# Shaping a nanobody against a stress-response A/B barrel protein

The target is a stress-response A/B barrel domain-containing protein, and the sequence used here may represent one domain of it.

Target sequence: MILRKQHEEKATPVLMHIVLFTLKKELDWTSEEVIDAERATHAHPNFIDEIKGWACGRNTTQREIAADFMVMGLFESRDDLNAYLIHPDHQAGVKKWQAIADWKVVDIELNSHSTLNRGLLARLNELTAVC

The site is a mostly helical surface that mixes charged, polar and hydrophobic side chains. The binder is a nanobody, a single antibody domain whose framework carries three variable loops, CDR1, CDR2 and CDR3.

Starting nanobody: EVQLVESGGGLVQPGGSLTLSCAASGFTSTPDIMAWYRQAPGKKRELVAGITKDGKTGYMDSVKGRFTISRDNAKNSVYLQMNSLRAEDTAVYYCATEYPRYPAPPGEGAGLWGQGTLVTVSS

Structure prediction before any mutation:
């Protein structure tokens, strides 16, 4: 009998929001508008309180199926993710990306029973820690 | 089938007011985001206002203080109260749900758009 789930009904799932961008033709990481969009995306946590975790990175492989840029965000609830989506700072970033890229979104819910139960976040801290 | 139907557009004098309504049908649950977008002639579609299920709102800068978005979760309806209307507010106004990509075509997990309602602000 799993009574623990009923006792944790109050807990809202943490959400992981992942976006993969593919640059339009003739654009690359030397283009000023691409760098400007990247900078705007990196800066979102400075203006958007709902963001509880944030990582961005350029693709480092040369595969036909690879995207060019990834964003990963953590949010404490779906309503917080939705508030981020309609936030003016985010929308300004969207306008920049719309001119230069196409993208796909994956949103997943995290909890004590998710794939993070295998210690992914703890392992990432260990592998990326300095000192 | 999910449908979005806008109403309330029309011709109004500068400084006037209009209330736009959007009725959403065919949803099995309350939409997470409901929003209003607009598209003026020769311009790209832009987010005017959005509202989350729990009532958090976002507005484009040029409409803050003049426009108010609200929703009725029981009816899956969203409203846009537009006050102090200006000539630059002239546009086709679209209701949208979720986080529709602008100006994205319909796609995987993209939000849905209504057919639009025309607002004309003219002397």
């Amino acid at each position: 009998m799993i009574l623990r789930k009923q006792h944790e009904e109050k807990a809202t799932p943490v959400l992981m929001h992942i976006v993969l961008f593919t640059l339009k033709k003739e654009l690359d990481w030397t283009s000023e508008e691409v760098i400007d969009a990247e900078r705007a995306t990196h800066a979102h946590p400075n203006f958007i309180d709902e963001i509880k975790g944030w990582a961005c990175g350029r693709n480092t492989t040369q595969r036909e199926i690879a995207a060019d840029f990834m964003v990963m965000g953590l949010f404490e609830s779906r309503d917080d993710l939705n508030a981020y989506l309609i936030h003016p700072d985010h929308q300004a970033g969207v306008k920049k990306w719309q001119a230069i890229a196409d993208w796909k979104v994956v949103d997943i819910e995290l909890n004590s029973h998710s794939t993070l139960n295998r210690g992914l976040l703890a392992r990432l801290n260990e592998l990326t820690a300095v000192c | 089938e999910v449908q979005l139907v806008e109403s309330g557009g029309g011709l109004v004098q500068p400084g006037g007011s209009l209330t736009l309504s959007c009725a959403a049908s065919g949803f099995t649950s309350t939409p997470d985001i409901m929003a209003w977008y607009r598209q003026a002639p020769g311009k790209k579609r832009e987010l005017v206002a959005g509202i989350t299920k729990d009532g958090k709102t976002g507005y484009m800068d040029s409409v803050k203080g003049r426009f108010t978005i609200s929703r009725d979760n029981a009816k899956n309806s969203v409203y846009l109260q537009m006050n102090s209307l200006r000539a630059e507010d002239t546009a086709v106004y679209y209701c949208a749900t979720e986080y529709p990509r602008y100006p994205a075509p319909p796609g995987e997990g993209a939000g849905l758009w209504g057919q639009g309602t025309l607002v004309t602000v003219s002397s």

Residues are numbered sequentially along each chain, without an antibody numbering scheme. All structures and outcomes here are computational predictions about the interface, and none is measured.

At the start, the binder's CDR1 forms a salt bridge from D32 to target R78 and rests I33 against target N82, L85 and I86. In CDR2, T52, D54 and K56 gather around target D79, D80 and A83. CDR3 places Y99 on target L85, while framework residues E46 and L47 reach target K95 and Q91, respectively.

Each trial makes one or more substitutions in the best design so far, the incumbent, and is judged against it.

## CDR2 and the acidic patch

Trial 1 makes the substitution K53L, and the result is a predicted loss. Binder K53 only grazes target D79, and the leucine variant cannot be placed reliably on the target, so there are no new contacts to read. One possibility is that a positive side chain suits these acidic surroundings better than a hydrophobic one, even without a salt bridge.

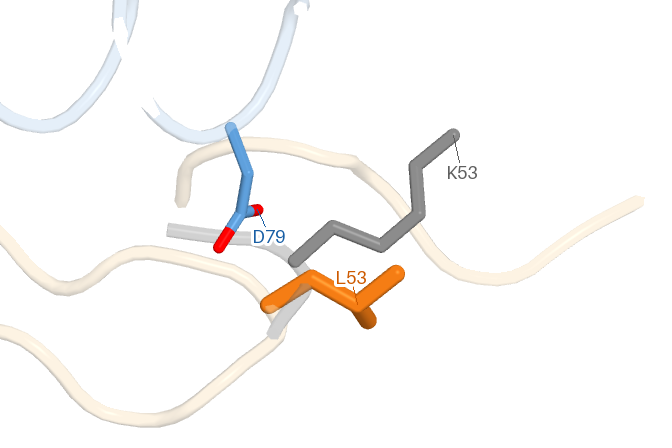
Binder K53L beside target D79, with the old side chain in gray, the new one in orange and the target residue in blue. Here and below, any dashes link polar atoms that lie close in one sampled model; the text follows the consensus of the predictions, so the two can differ.

In trial 2, T57L leaves predicted binding about the same. Threonine and leucine both make only glancing contact with target I86, so the added hydrophobic bulk appears to find little use. The starting design remains the incumbent.

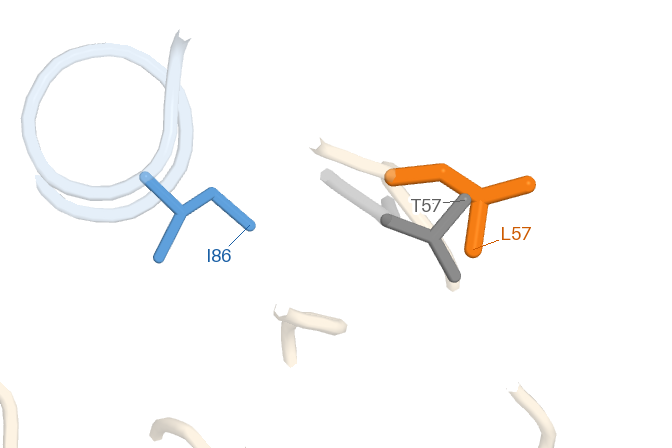
Binder T57L near target I86.

Trial 3 tries I51L, which is computed to be roughly neutral. The binder's pose shifts, but leucine, like isoleucine, merely brushes target I86. The substitution is not kept.

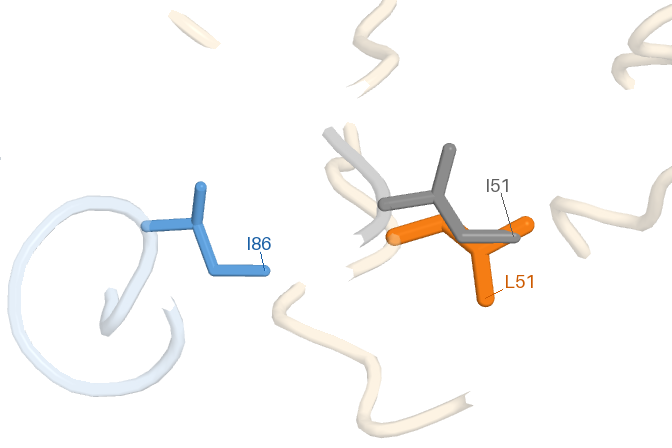
Binder I51L, shown with target I86.

D54H, in trial 4, brings a predicted gain. Binder D54 lies against target D79 and makes a backbone hydrogen bond to it, but also puts negative charges close together. Histidine preserves the packing and the backbone bond while adding a further hydrogen bond to D79. Nearby, binder K56 trades its salt bridge with target D79 for one with target E50. Replacing charge repulsion with a compatible polar contact probably explains the gain, and this variant becomes the incumbent.

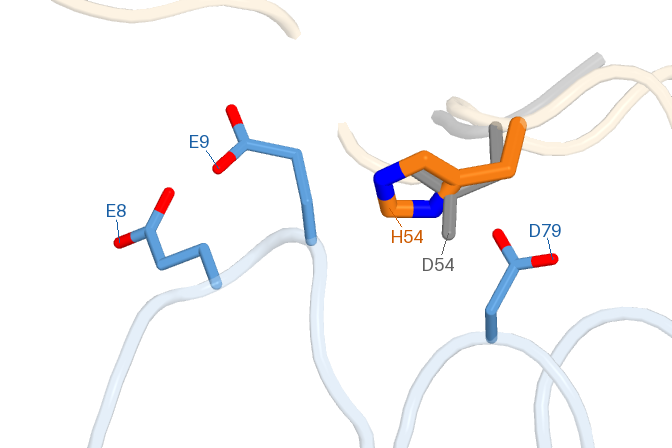
Binder D54H with target E8, E9 and D79.

Trial 5 combines H54G with R101L in CDR3, and the pair is computed to be favorable. Glycine gives up histidine's side-chain contacts but retains the backbone hydrogen bond to target D79, while binder K53 loses its own backbone bond to that residue. Binder R101 has no stable target contact, whereas L101 lightly touches target V105 and D107.

These contacts do not readily explain the gain, and neither substitution is tested alone. Still, the result suggests that position 54 can do without a side chain. Both G54 and L101 are carried forward.

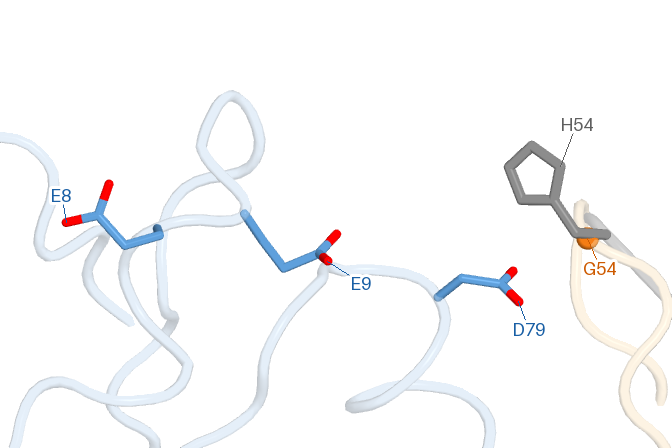
Binder H54G with target E8, E9 and D79.

## Positions 99 and 101 in CDR3

Trial 6 pairs Y99D with L101S and yields no appreciable predicted change. In the incumbent, binder Y99 no longer holds its initial contact with target L85, and aspartate finds no lasting partner either. Serine drops the faint contacts of L101 with target V105 and D107, which suggests that they matter little. Neither substitution is retained.

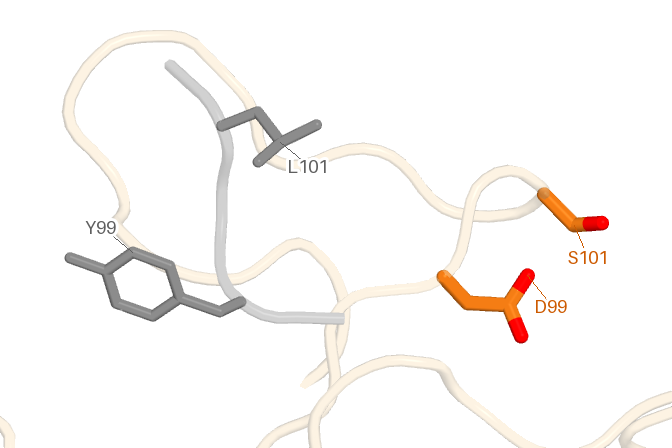
Binder Y99D and L101S, with the old binder laid onto the new pose and no target residue close enough to draw.

With Y99Q, trial 7 is predicted to bind about as well as the incumbent. Neither tyrosine nor glutamine engages the target consistently. Binder P103 comes to rest on target V105, but an added contact need not mean a better interface, and the incumbent stands.

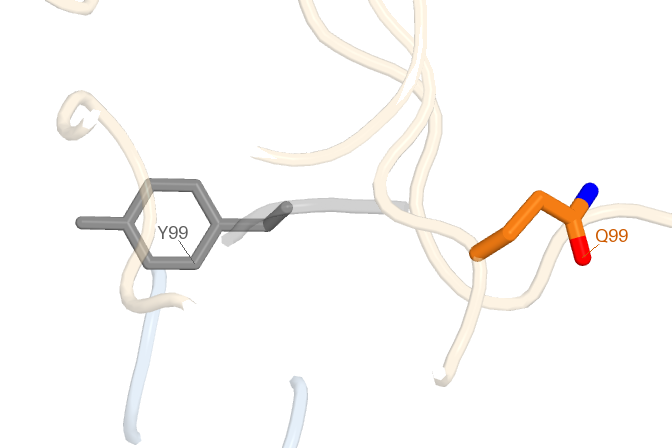
Binder Y99Q, with the old binder superimposed on the new pose and no target residue within drawing range.

## CDR2 along the helical surface

Trial 8 introduces G58P, which is computed to be unfavorable. Binder G58 skims target I86 and P88, whereas proline presses against target I86 and H87, and the pose moves. Proline adds bulk and restricts the backbone, so it may push the binder out of a better fit. Glycine stays.

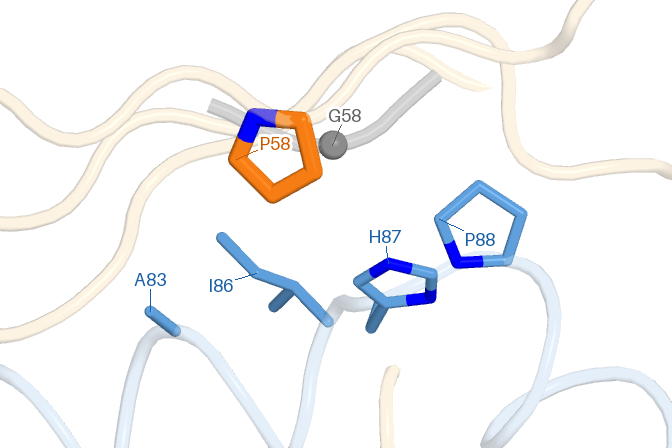
Binder G58P among target A83, I86, H87 and P88.

K56Y and Y99S come together in trial 9, for a predicted loss. Binder K56 forms salt bridges with target E50 and D80 while lying against A83. Tyrosine keeps the A83 contact and reaches target I86, but the salt bridges vanish and the pose changes. Position 99 has no persistent contact before or after. Since other variants there are tolerated, the missing positive charge is the likelier cause, though this trial does not isolate it.

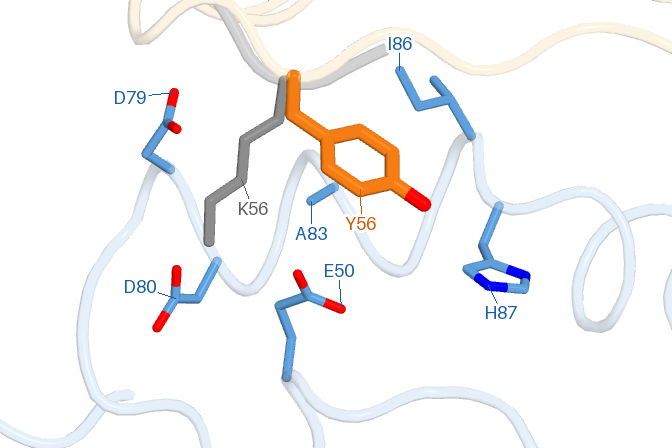
Binder K56Y with target residues including E50, D80, A83 and I86.

## CDR1 and target N82

Trial 10 makes D32E and I33T, and the variant is predicted to bind worse. In the incumbent, binder D32 has only slight contact with target R78 and N82, and glutamate behaves similarly. Binder I33 sits firmly against target N82 and I86, which the smaller, more polar threonine scarcely reaches. The pair is set aside.

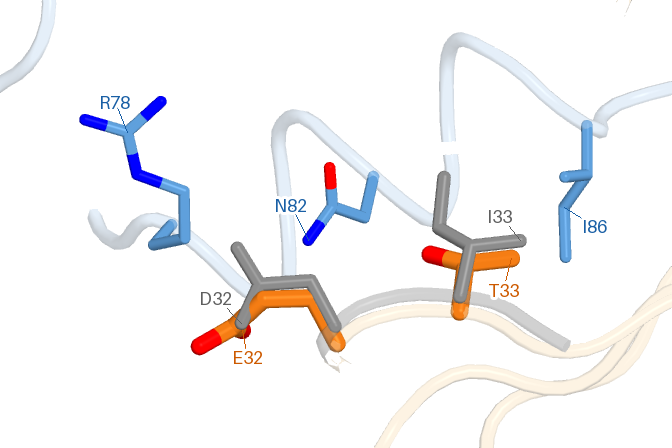
Binder D32E and I33T opposite target R78, N82 and I86.

Trial 11 tests D32E alone, and predicted binding is essentially unchanged. The longer side chain now leans on target R78 and hydrogen-bonds to target N82, without enough benefit to displace the incumbent. This comparison points to I33T as the source of the previous loss, probably through weaker packing.

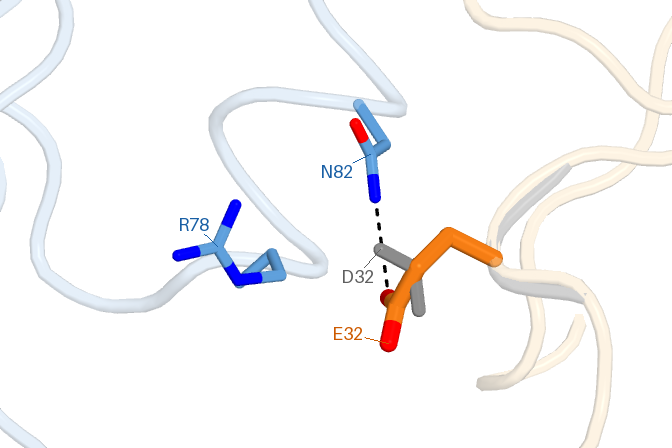
Binder D32E beside target R78 and N82.

## The base of CDR2

In trial 12, G50K and G58I produce a large predicted loss. Both binder glycines lie at the edge of contact with target I86, and G58 also borders target P88. The variant has no dependable modelled pose. Large side chains may not fit where the binder passes so near the target, but the effects of the two substitutions cannot be separated.

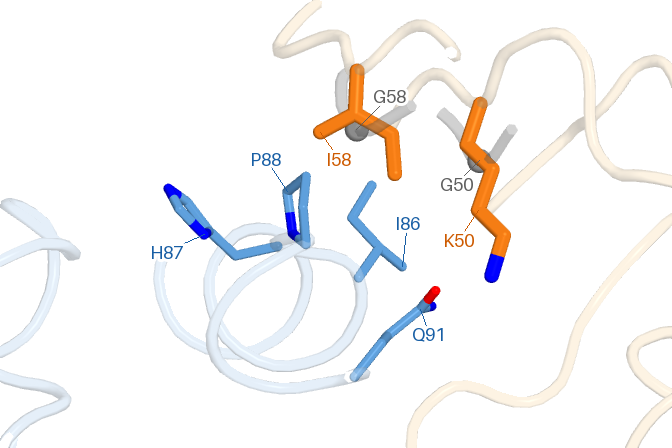
Binder G50K and G58I with target I86, H87, P88 and Q91.

Trial 13 combines G50T and T52V, which are computed to be strongly unfavorable. Again, the variant's placement is uncertain. In the incumbent, binder T52 hydrogen-bonds to target D79 and nestles against N82 and A83. Valine has a similar shape but lacks the hydroxyl group, while threonine at binder position 50 may crowd target I86. Either could contribute, and the incumbent is unchanged.

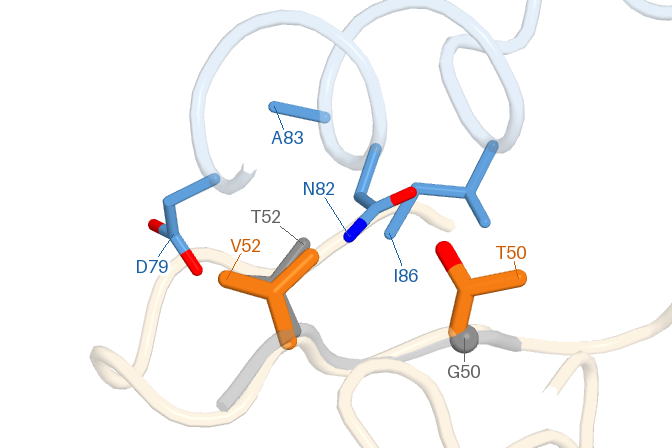
Binder G50T and T52V, laid onto the earlier design's pose, with target D79, N82, A83 and I86.

## The hydrophobic patch at target L85 and I86

Trial 14 places G109L in CDR3, and the variant is predicted to bind better. Glycine makes no sustained contact, whereas leucine settles against target L85 and I86. Binder K53 also regains its backbone hydrogen bond to target D79. The likely benefit is that leucine shields more of this hydrophobic surface from water. L109 joins the incumbent.

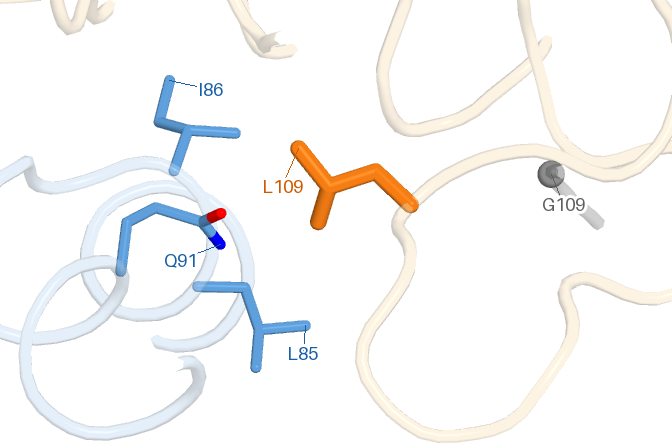
Binder G109L with target L85, I86 and Q91, the old binder laid onto the new pose.

I33S, in trial 15, gives a large predicted loss. Isoleucine spans target N82, L85 and I86, while serine retains only a light touch on N82. Together with the threonine result, this suggests that binder position 33 needs hydrophobic bulk, even with L109 covering the same patch. I33 is retained.

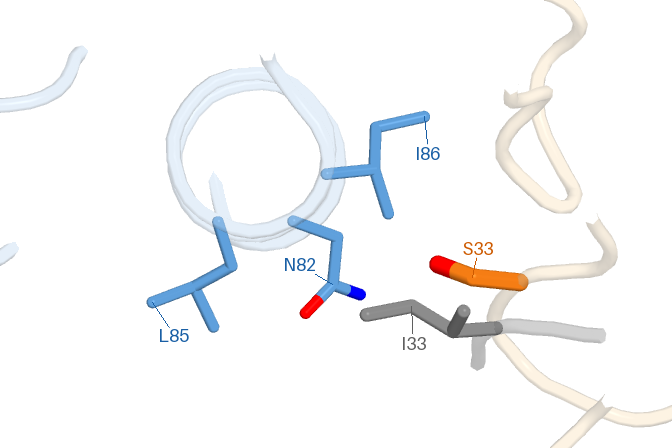
Binder I33S facing target N82, L85 and I86.

## The interface as a whole

The best design in the series comes from trial 14. It differs from the start by D54G, R101L and G109L and is predicted to bind far better, with a confidently modelled interface.

Final nanobody: EVQLVESGGGLVQPGGSLTLSCAASGFTSTPDIMAWYRQAPGKKRELVAGITKGGKTGYMDSVKGRFTISRDNAKNSVYLQMNSLRAEDTAVYYCATEYPLYPAPPGELAGLWGQGTLVTVSS

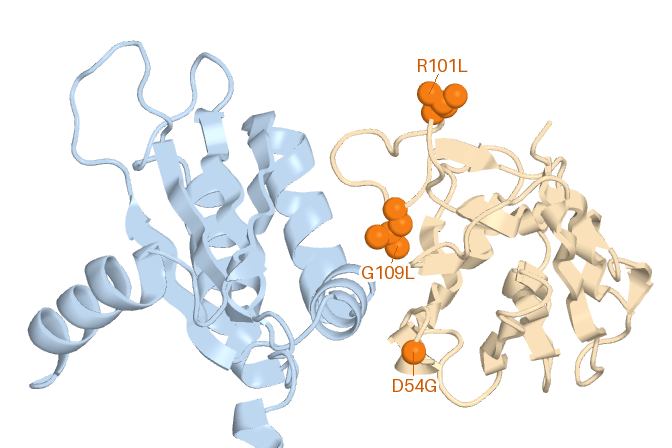
The whole final complex, with the target in pale blue, the binder in pale orange and side chains that differ from the start as orange spheres.

The predictions favor a binder that covers target L85 and I86 with aliphatic side chains, here I33 and L109. At the acidic patch, they favor a positive residue at binder position 56 to pair with target E50 and D80, along with hydrogen bonds to target D79 from T52 and through backbone contacts at K53 and G54. Binder L47 against target Q91 and a backbone hydrogen bond between binder P106 and target Q98 complete the interface, although neither position is varied.

The predictions argue against a negative charge at binder position 54, leucine at 53 and small polar residues at 33. They also favor keeping glycine at 58 and, on the evidence of paired substitutions, at 50. Binder positions 32, 51, 57 and 99 tolerate some change without evident benefit. Overall, they favor hydrophobic bulk where it has room to reach the target's hydrophobic patch, and positive or hydrogen-bonding partners beside its acidic residues.